Substitutions in an antibody Fv designed against a Chloropicon LYR domain protein

The target is the Complex 1 LYR protein domain-containing protein from Chloropicon.

Target sequence: MASSTQVGHLFRQYMRAAQKFPDVNVREFLKRRGREEFRKHANETDGTKLKKIITEGEKSIAMIERTSLVYGIYAPKHPSVLMK

Starting Fv, numbered sequentially along each chain: VH: EVQLQESGPSLVKPSQTLSLTCSVTGDSITRDAWSWIRKFPGNKLEYMGYINKSGSTYYHPSLKSRISITRDTSKNQHYLQLSSVTTEDTATYYCANQPLFYWGEGTLVTVSA VL: DIVLTQSPATLSVTPGDSVSLSCRASQSIDIFLHWYQQKSHESPRLLIKYATFRMSGIPSRFSGSGSGTDFTLSINSVETEDFGMYFCQQGFNLPPTFGGGTKLEIK

The predicted pose of the binder on its target:
Amino acid sequence: MASSTQVGHLFRQYMRAAQKFPDVNVREFLKRRGREEFRKHANETDGTKLKKIITEGEKSIAMIERTSLVYGIYAPKHPSVLMK
Amino acid sequence: EVQLQESGPSLVKPSQTLSLTCSVTGDSITRDAWSWIRKFPGNKLEYMGYINKSGSTYYHPSLKSRISITRDTSKNQHYLQLSSVTTEDTATYYCANQPLFYWGEGTLVTVSA
Amino acid sequence: DIVLTQSPATLSVTPGDSVSLSCRASQSIDIFLHWYQQKSHESPRLLIKYATFRMSGIPSRFSGSGSGTDFTLSINSVETEDFGMYFCQQGFNLPPTFGGGTKLEIK
Repeated sequence: MASSTQVGHLFRQYMRAAQKFPDVNVREFLKRRGREEFRKHANETDGTKLKKIITEGEKSIAMIERTSLVYGIYAPKHPSVLMK
Repeated sequence: EVQLQESGPSLVKPSQTLSLTCSVTGDSITRDAWSWIRKFPGNKLEYMGYINKSGSTYYHPSLKSRISITRDTSKNQHYLQLSSVTTEDTATYYCANQPLFYWGEGTLVTVSA
Repeated sequence: DIVLTQSPATLSVTPGDSVSLSCRASQSIDIFLHWYQQKSHESPRLLIKYATFRMSGIPSRFSGSGSGTDFTLSINSVETEDFGMYFCQQGFNLPPTFGGGTKLEIK
């Protein structure tokens, strides 16, 4: 079941991934977009909506890791929090 | 200011190995990832692969059996080897940093009998 | 592989004209689209990174827009030094891929 605790863990994971992005313009853009998205959903309690938020957050983290791999800088890591 | 310069033979015979050097000045090659790109006649660009800061590589799947990218950090150079070339490998070869923001001047390699 | 389709293949214009070059991706690539200029006998020159971020030293008449699948490079008031090839490139997935190019030429 999706929960606000999972959303909080997801947000922290997202911010860590974004912070490691090497281009300053992209890093700050991703951080701003992430803060805005998590702020929009800060009080969400509906389980179906929470599941959708988690899924979209997982896609965003995967995108950041994939584009960092295109840079040749990061080895991808398994998102252990999101696999539970 | 980072500068990249490709060098190597301009003519290679079919079935031989194409070998190119990218010399980097203005920064250490261990601080970035470095890539090779080629441009075919007709203006088609193809990404070939990279070598990252740790020395690990990625190769385009269509080239994986024939390509090798290596480096010599003491010379601040990285290298492309493409084996078993055919006339279809005739192209201008470029080195670049991995996000492809900074490119070398390019070197034309012709594969001809 | 992500396919990038550039259109038109050729733009013939007079200096002073304003133009738009299109790049369409076969799937969403978010903002991870870059624009290059390549003049005869030169290497590609990065103009715009990440769809909209103009590189230092690039004239303000160049601008990029779009996200997802549809991207545009705009040149306001084309100058004679702008003629040449323009390529888009995606950095969203491995392998990075390029569009087929748009040739900007004098009418």

All structures and effects on binding described here are computed predictions, not measurements.

1. With VL G91P and VL F92K, computed binding goes down, and the starting design is kept. VL Phe92 originally lies against the helical target residues Met63 and Arg66, while VL Gly91 grazes target Val70. The variant cannot be placed reliably on the target. Lysine would bring a positive charge beside that arginine, and proline could distort CDR-L3, so either may be responsible.

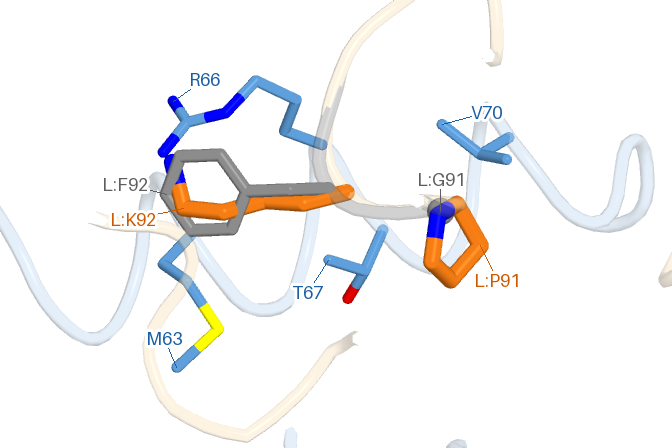
VL F92K and G91P overlaid on the earlier pose, with old side chains gray, new ones orange, and target Met63, Arg66, Thr67 and Val70 blue. In every panel, a dashed line is a polar contact in that particular model; a bond that most other predictions lack is treated as absent in the text.

2. VH Y50T and VL K49E together send computed binding down, and neither is retained. In the starting design, framework residue VL Lys49 forms a salt bridge with target Asp23, and VH Tyr50 brushes target Val70. No dependable pose emerges for the variant. Repulsion between glutamate and aspartate is a plausible cause, although the lost tyrosine ring may also matter.

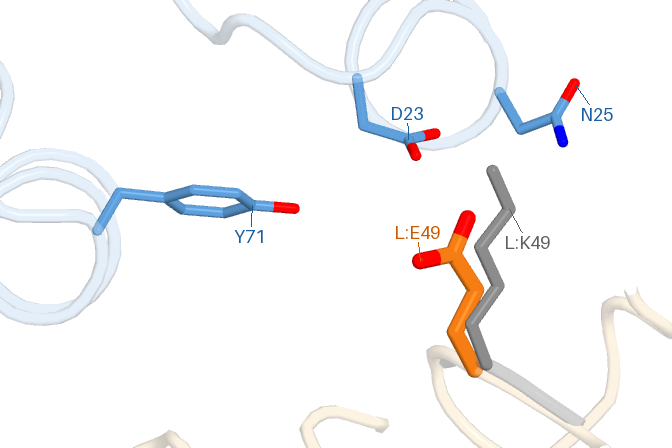
VL K49E overlaid on the earlier pose, with target Asp23, Asn25 and Tyr71.

3. The variant carrying VL F32I and VL F92R goes down in computed binding and is set aside. VL Phe32 in CDR-L1 normally rests against target Phe21, Met63 and Thr67, a largely nonpolar patch that isoleucine may cover less well. Arginine at VL 92 would put like charges together at target Arg66. Both explanations are inferences, since the variant's placement is uncertain.

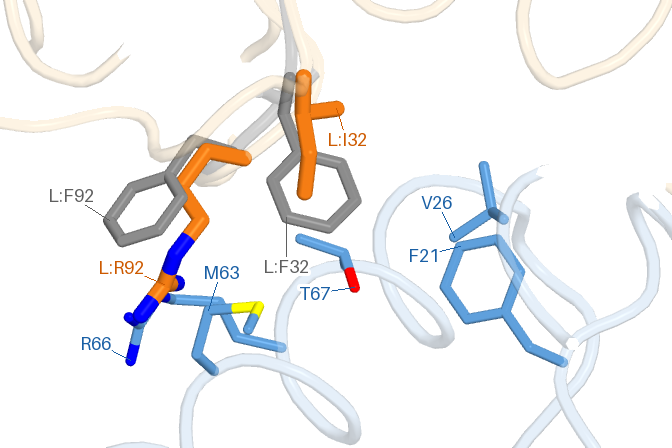
VL F92R and F32I overlaid on the earlier pose, with target Phe21, Val26, Met63, Arg66 and Thr67.

4. When VL D30G is combined with VL F53V, computed binding goes down sharply, and the starting design stands. Glycine removes the carboxylate that pairs with target Arg33, and valine replaces a ring that leans on target Asn25. The variant has no well-defined pose, and the costs of these two losses cannot be separated.

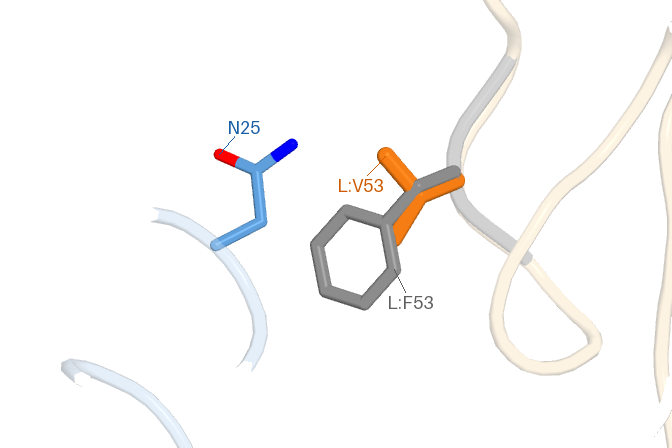
VL F53V overlaid on the earlier pose, with target Asn25.

5. VH N52T with VL L94W takes computed binding down, and both are dropped. VH Asn52 has no consistent partner in the starting design, whereas VL Leu94 makes a hydrophobic contact with target Val70. Tryptophan may be too bulky for that spot on the helix, but the modelled complex is too uncertain to confirm this.

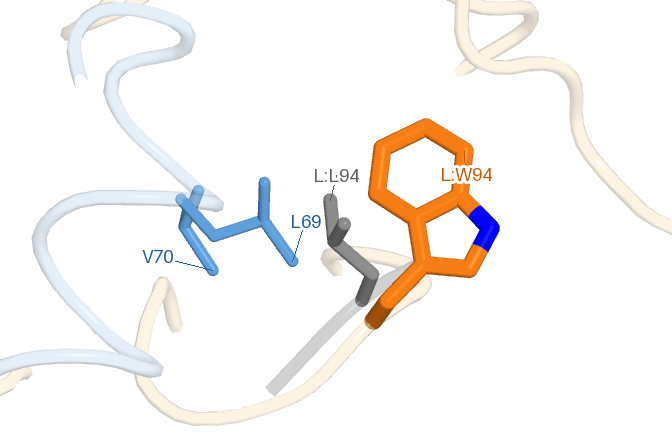
VL L94W overlaid on the earlier pose, with target Leu69 and Val70.

6. For VH Y50K plus VH P99Y, computed binding goes down, leaving the starting design in place. VH Tyr50 and VH Pro99 only skim target Val70 and Tyr71, respectively, and the variant has no reliable pose. Such light contacts explain little, though a charge near nonpolar surface or a reshaped CDR-H3 could contribute.

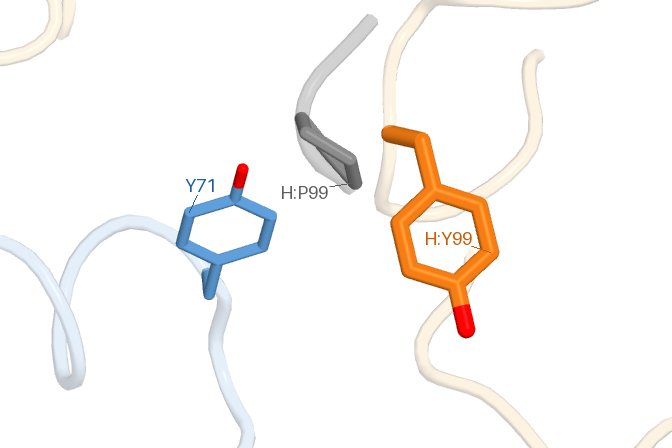
VH P99Y overlaid on the earlier pose, with target Tyr71.

7. Substitutions VL D30W and VL G91R bring computed binding down and are discarded. Tryptophan cannot keep the salt bridge from VL Asp30 to target Arg33, and arginine adds a long, charged side chain where glycine sits close to target Val70. Lost charge pairing and crowding are both possible causes, but the variant's own contacts are unresolved.

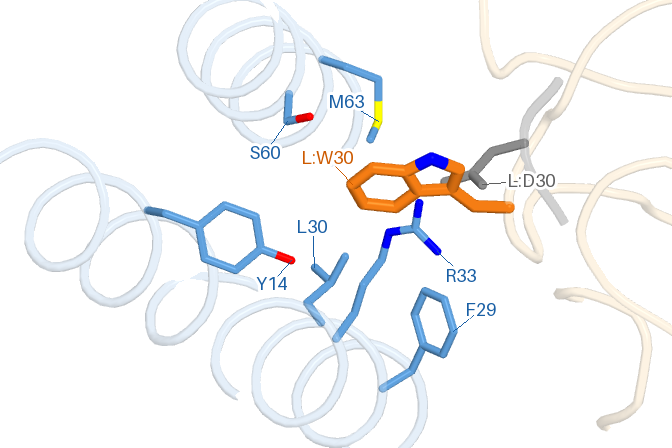
VL D30W, with target Tyr14, Phe29, Leu30, Arg33, Ser60 and Met63.

8. After VH Q98I and VL F53S, computed binding goes down, so the starting design remains the best design so far. Isoleucine removes a CDR-H3 amide that just reaches target Gly72, and serine takes away the aromatic surface against target Asn25. The variant cannot be positioned with confidence. As in variant 4, shrinking VL 53 may be costly, but neither variant changes it alone.

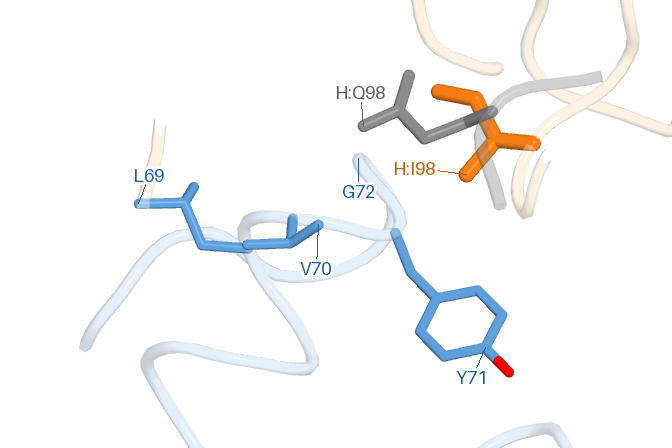
VH Q98I overlaid on the earlier pose, with target Leu69, Val70, Tyr71 and Gly72.

9. With VH Q98N and VL T52F, computed binding goes up sharply, and this becomes the best design so far. The Fv shifts on the target. VH Asn98, one methylene shorter than glutamine, now lies against target Tyr71 and hydrogen bonds to its backbone. VL Phe52 meets the ring of target Phe29, where threonine has no lasting contact. Each chain thus appears to gain a foothold, one polar and one aromatic, and their shares of the gain are unknown.

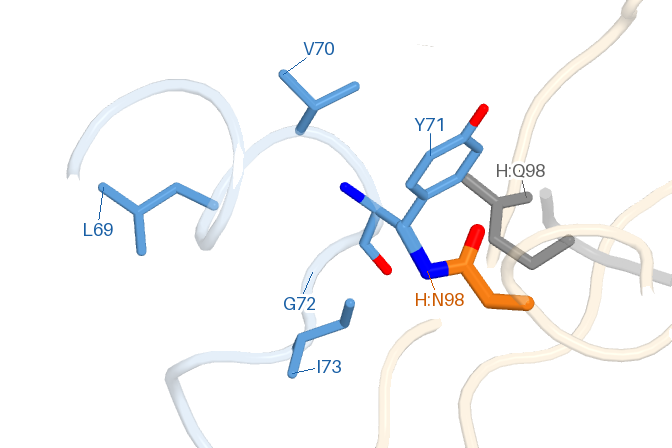
VH Q98N, with target Leu69, Val70, Tyr71, Gly72 and Ile73.

10. Adding VH F101V and VL F32Y drives computed binding far down, and variant 9 is kept. In that design, VH Phe101 has only glancing contacts with target Asp23, Leu82 and Met83, while VL Phe32 sits against target Phe21, Met63 and Thr67. A hydroxyl may be poorly accommodated in this mostly nonpolar patch, but without a trustworthy pose the cause stays open.

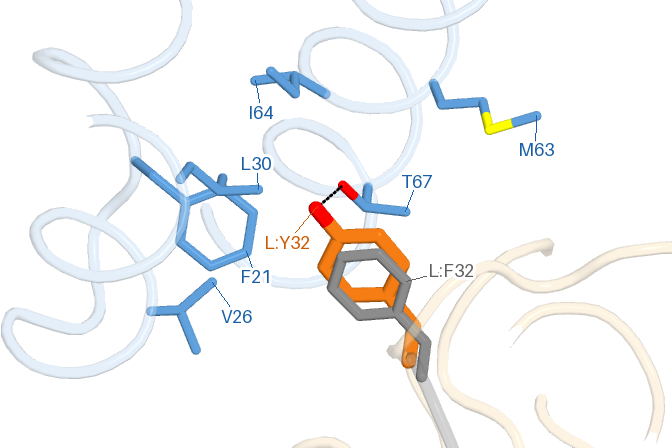
VL F32Y, with target Phe21, Val26, Leu30, Met63, Ile64 and Thr67.

11. When VL F92Y is combined with VL P96V, computed binding goes up, and both are carried forward. VL Tyr92 preserves the ring's contacts with target Met63, Arg66 and Thr67, and adds backbone and side-chain hydrogen bonding to that arginine. VL Val96 contacts target Tyr71 as proline does, and VL Lys49 gains a hydrogen bond to target Asn25. The gain may come from adding polar interactions without giving up packing.

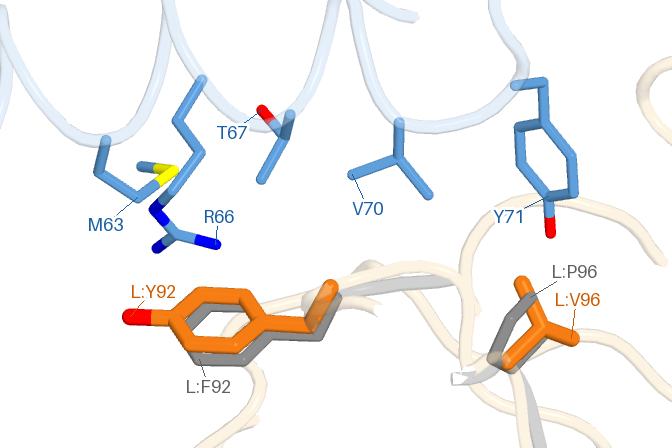
VL F92Y and P96V, with target Met63, Arg66, Thr67, Val70 and Tyr71.

12. VH P99V and the reversion VL F52T send computed binding steeply down, so variant 11 stays. Threonine loses the contact with target Phe29. In a shifted pose, VH 99 leaves target Tyr71 and Ile73 for target Tyr74, Ala75 and Pro76. VH Tyr50 also parts from target Tyr71 and Gly72, and VH Asn52 from that glycine. The aromatic ring, the rigid proline or both probably help hold the earlier orientation.

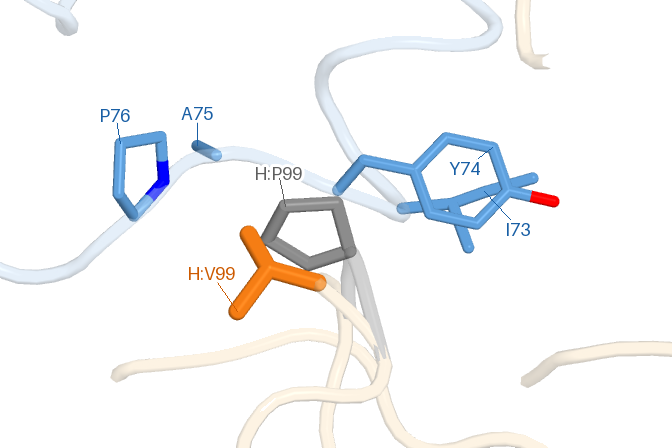
VH P99V, with the previous binder overlaid on the new pose beside target Ile73, Tyr74, Ala75 and Pro76.

13. For VH K53S plus VL Y92E, computed binding goes down by a wide margin, and neither is adopted. VH Lys53 lies along target Ile73 and hydrogen bonds to its backbone, contacts that the shorter serine loses. VL Glu92 forms a salt bridge with target Arg66 and still touches target Met63, but gives up the ring's packing against target Arg66 and Thr67. Hydrogen bonds from VL Asn93 to target Arg66 and from VL Lys49 to target Asn25 also disappear. The new charge pair apparently cannot offset these losses.

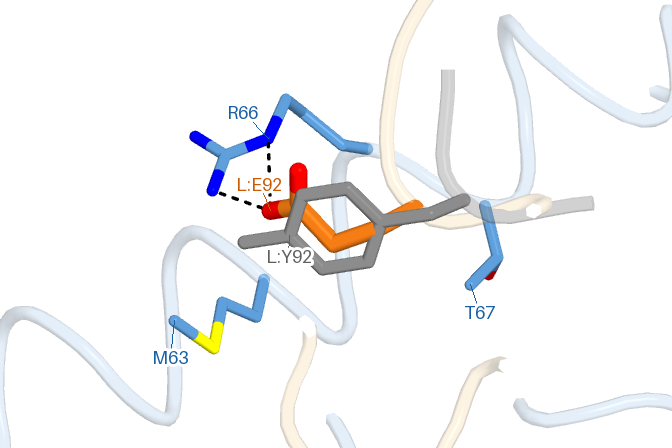
VL Y92E, with target Met63, Arg66 and Thr67.

14. The variant carrying VH I29V and VH F101V goes up in computed binding and becomes the best design so far. The contacts do not explain why. VH 29 has no stable target contact before or after, VH 101 loses a faint one with target Asp23, and VL Val96 separates from target Tyr71. Tolerance of VH Val101 here points toward VL F32Y as the liability in variant 10, although the backgrounds differ.

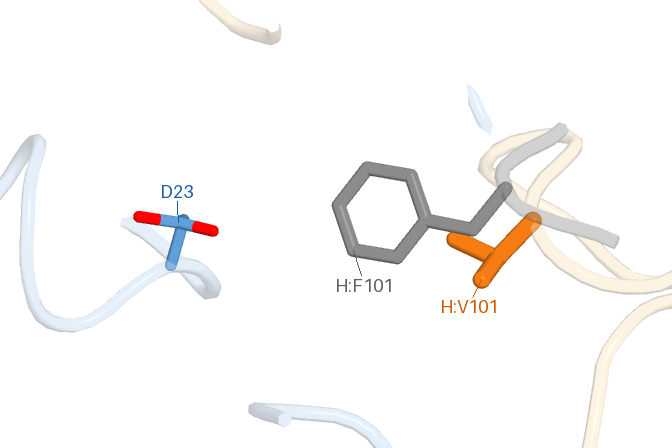
VH F101V, with target Asp23.

15. With VL K49F and VL F53W, computed binding goes down sharply, and variant 14 is retained. Phenylalanine cannot reproduce the salt bridge between VL Lys49 and target Asp23, and tryptophan enlarges the ring next to target Asn25. No convincing pose is found. Together with variant 2, this suggests that the target's aspartate favors a positive partner, though crowding at VL 53 could also contribute.

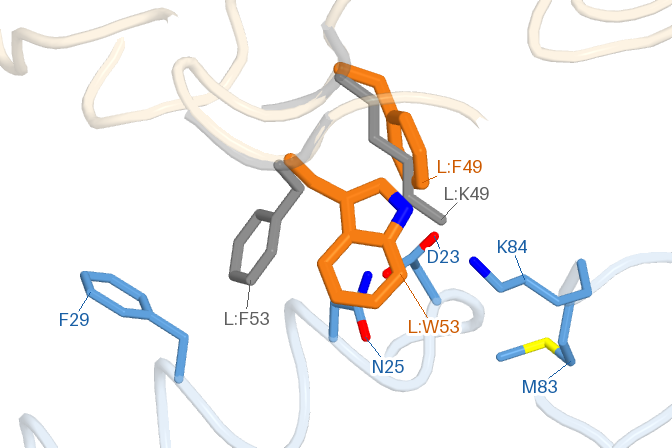
VL F53W and K49F overlaid on the earlier pose, with target Asp23, Asn25, Phe29, Met83 and Lys84.

16. VL F32Y with VL Y92I takes computed binding down, and neither is kept. Both positions retain their target neighbors, but VL Ile92 loses the side-chain hydrogen bond to target Arg66 while keeping the backbone one. VL Lys49 and VL Tyr50 lose their packing against target Asp23. These losses seem to outweigh new contacts from VH Asn98 to target Ile73 and from VL Phe53 to target Val26 and Phe29.

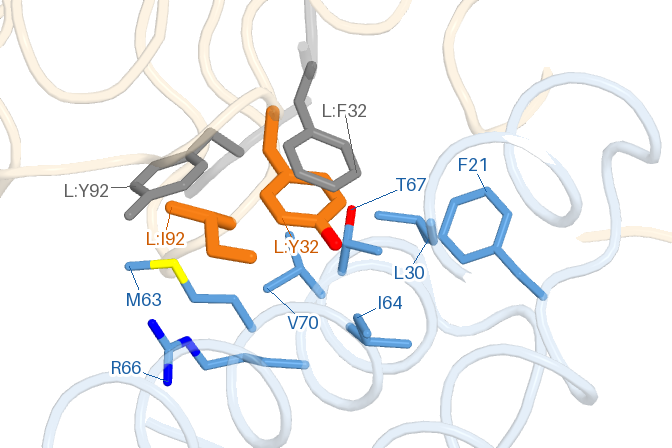
VL Y92I and F32Y, with target residues including Phe21, Met63, Arg66 and Thr67.

The best design overall is variant 14, with computed binding far above that of the start. It carries VH I29V, Q98N and F101V, and VL T52F, F92Y and P96V, and its interface is predicted with confidence.

Final Fv: VH: EVQLQESGPSLVKPSQTLSLTCSVTGDSVTRDAWSWIRKFPGNKLEYMGYINKSGSTYYHPSLKSRISITRDTSKNQHYLQLSSVTTEDTATYYCANNPLVYWGEGTLVTVSA VL: DIVLTQSPATLSVTPGDSVSLSCRASQSIDIFLHWYQQKSHESPRLLIKYAFFRMSGIPSRFSGSGSGTDFTLSINSVETEDFGMYFCQQGYNLPVTFGGGTKLEIK

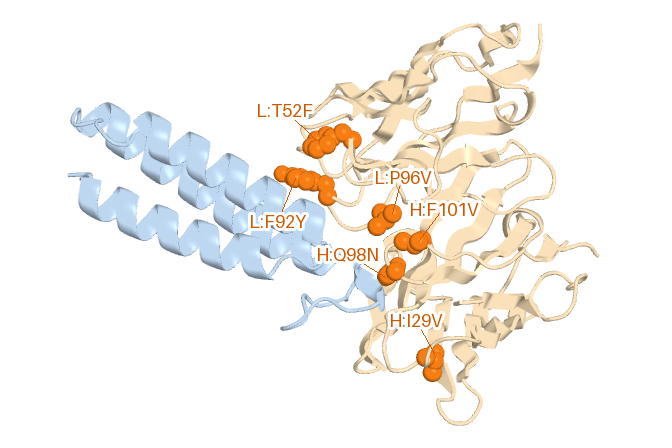
The final complex, with the target pale blue, the binder pale orange and side chains that differ from the start as orange spheres.

The predictions favor a binder that covers this target's helical surface with aromatic VL side chains: Phe32 against target Phe21, Met63 and Thr67, Tyr50 against target Phe21, Asp23 and Val26, Phe52 against target Phe29, and Phe53 against target Asn25. At VL 92 they favor tyrosine, which combines packing with hydrogen bonding to target Arg66. Complementary charges accompany these rings, with VL Asp30 facing target Arg33 and VL Lys49 facing target Asp23.

Around target Val70 and the adjoining Tyr71 and Gly72 loop, the favored arrangement has leucine at VL 94, tyrosine at VH 50, proline at VH 99, and a short amide at VH 98 that reaches the target backbone. VL Gln89 also hydrogen bonds to target Tyr71.

Because all substitutions come in pairs, preferences at single positions remain inferences. Within that limit, the predictions disfavor removing either salt bridge, replacing VL Phe32 or VL Phe53 even with another aromatic residue, placing charged or aliphatic residues at VL 92, and adding bulk at VL 91 or VL 94.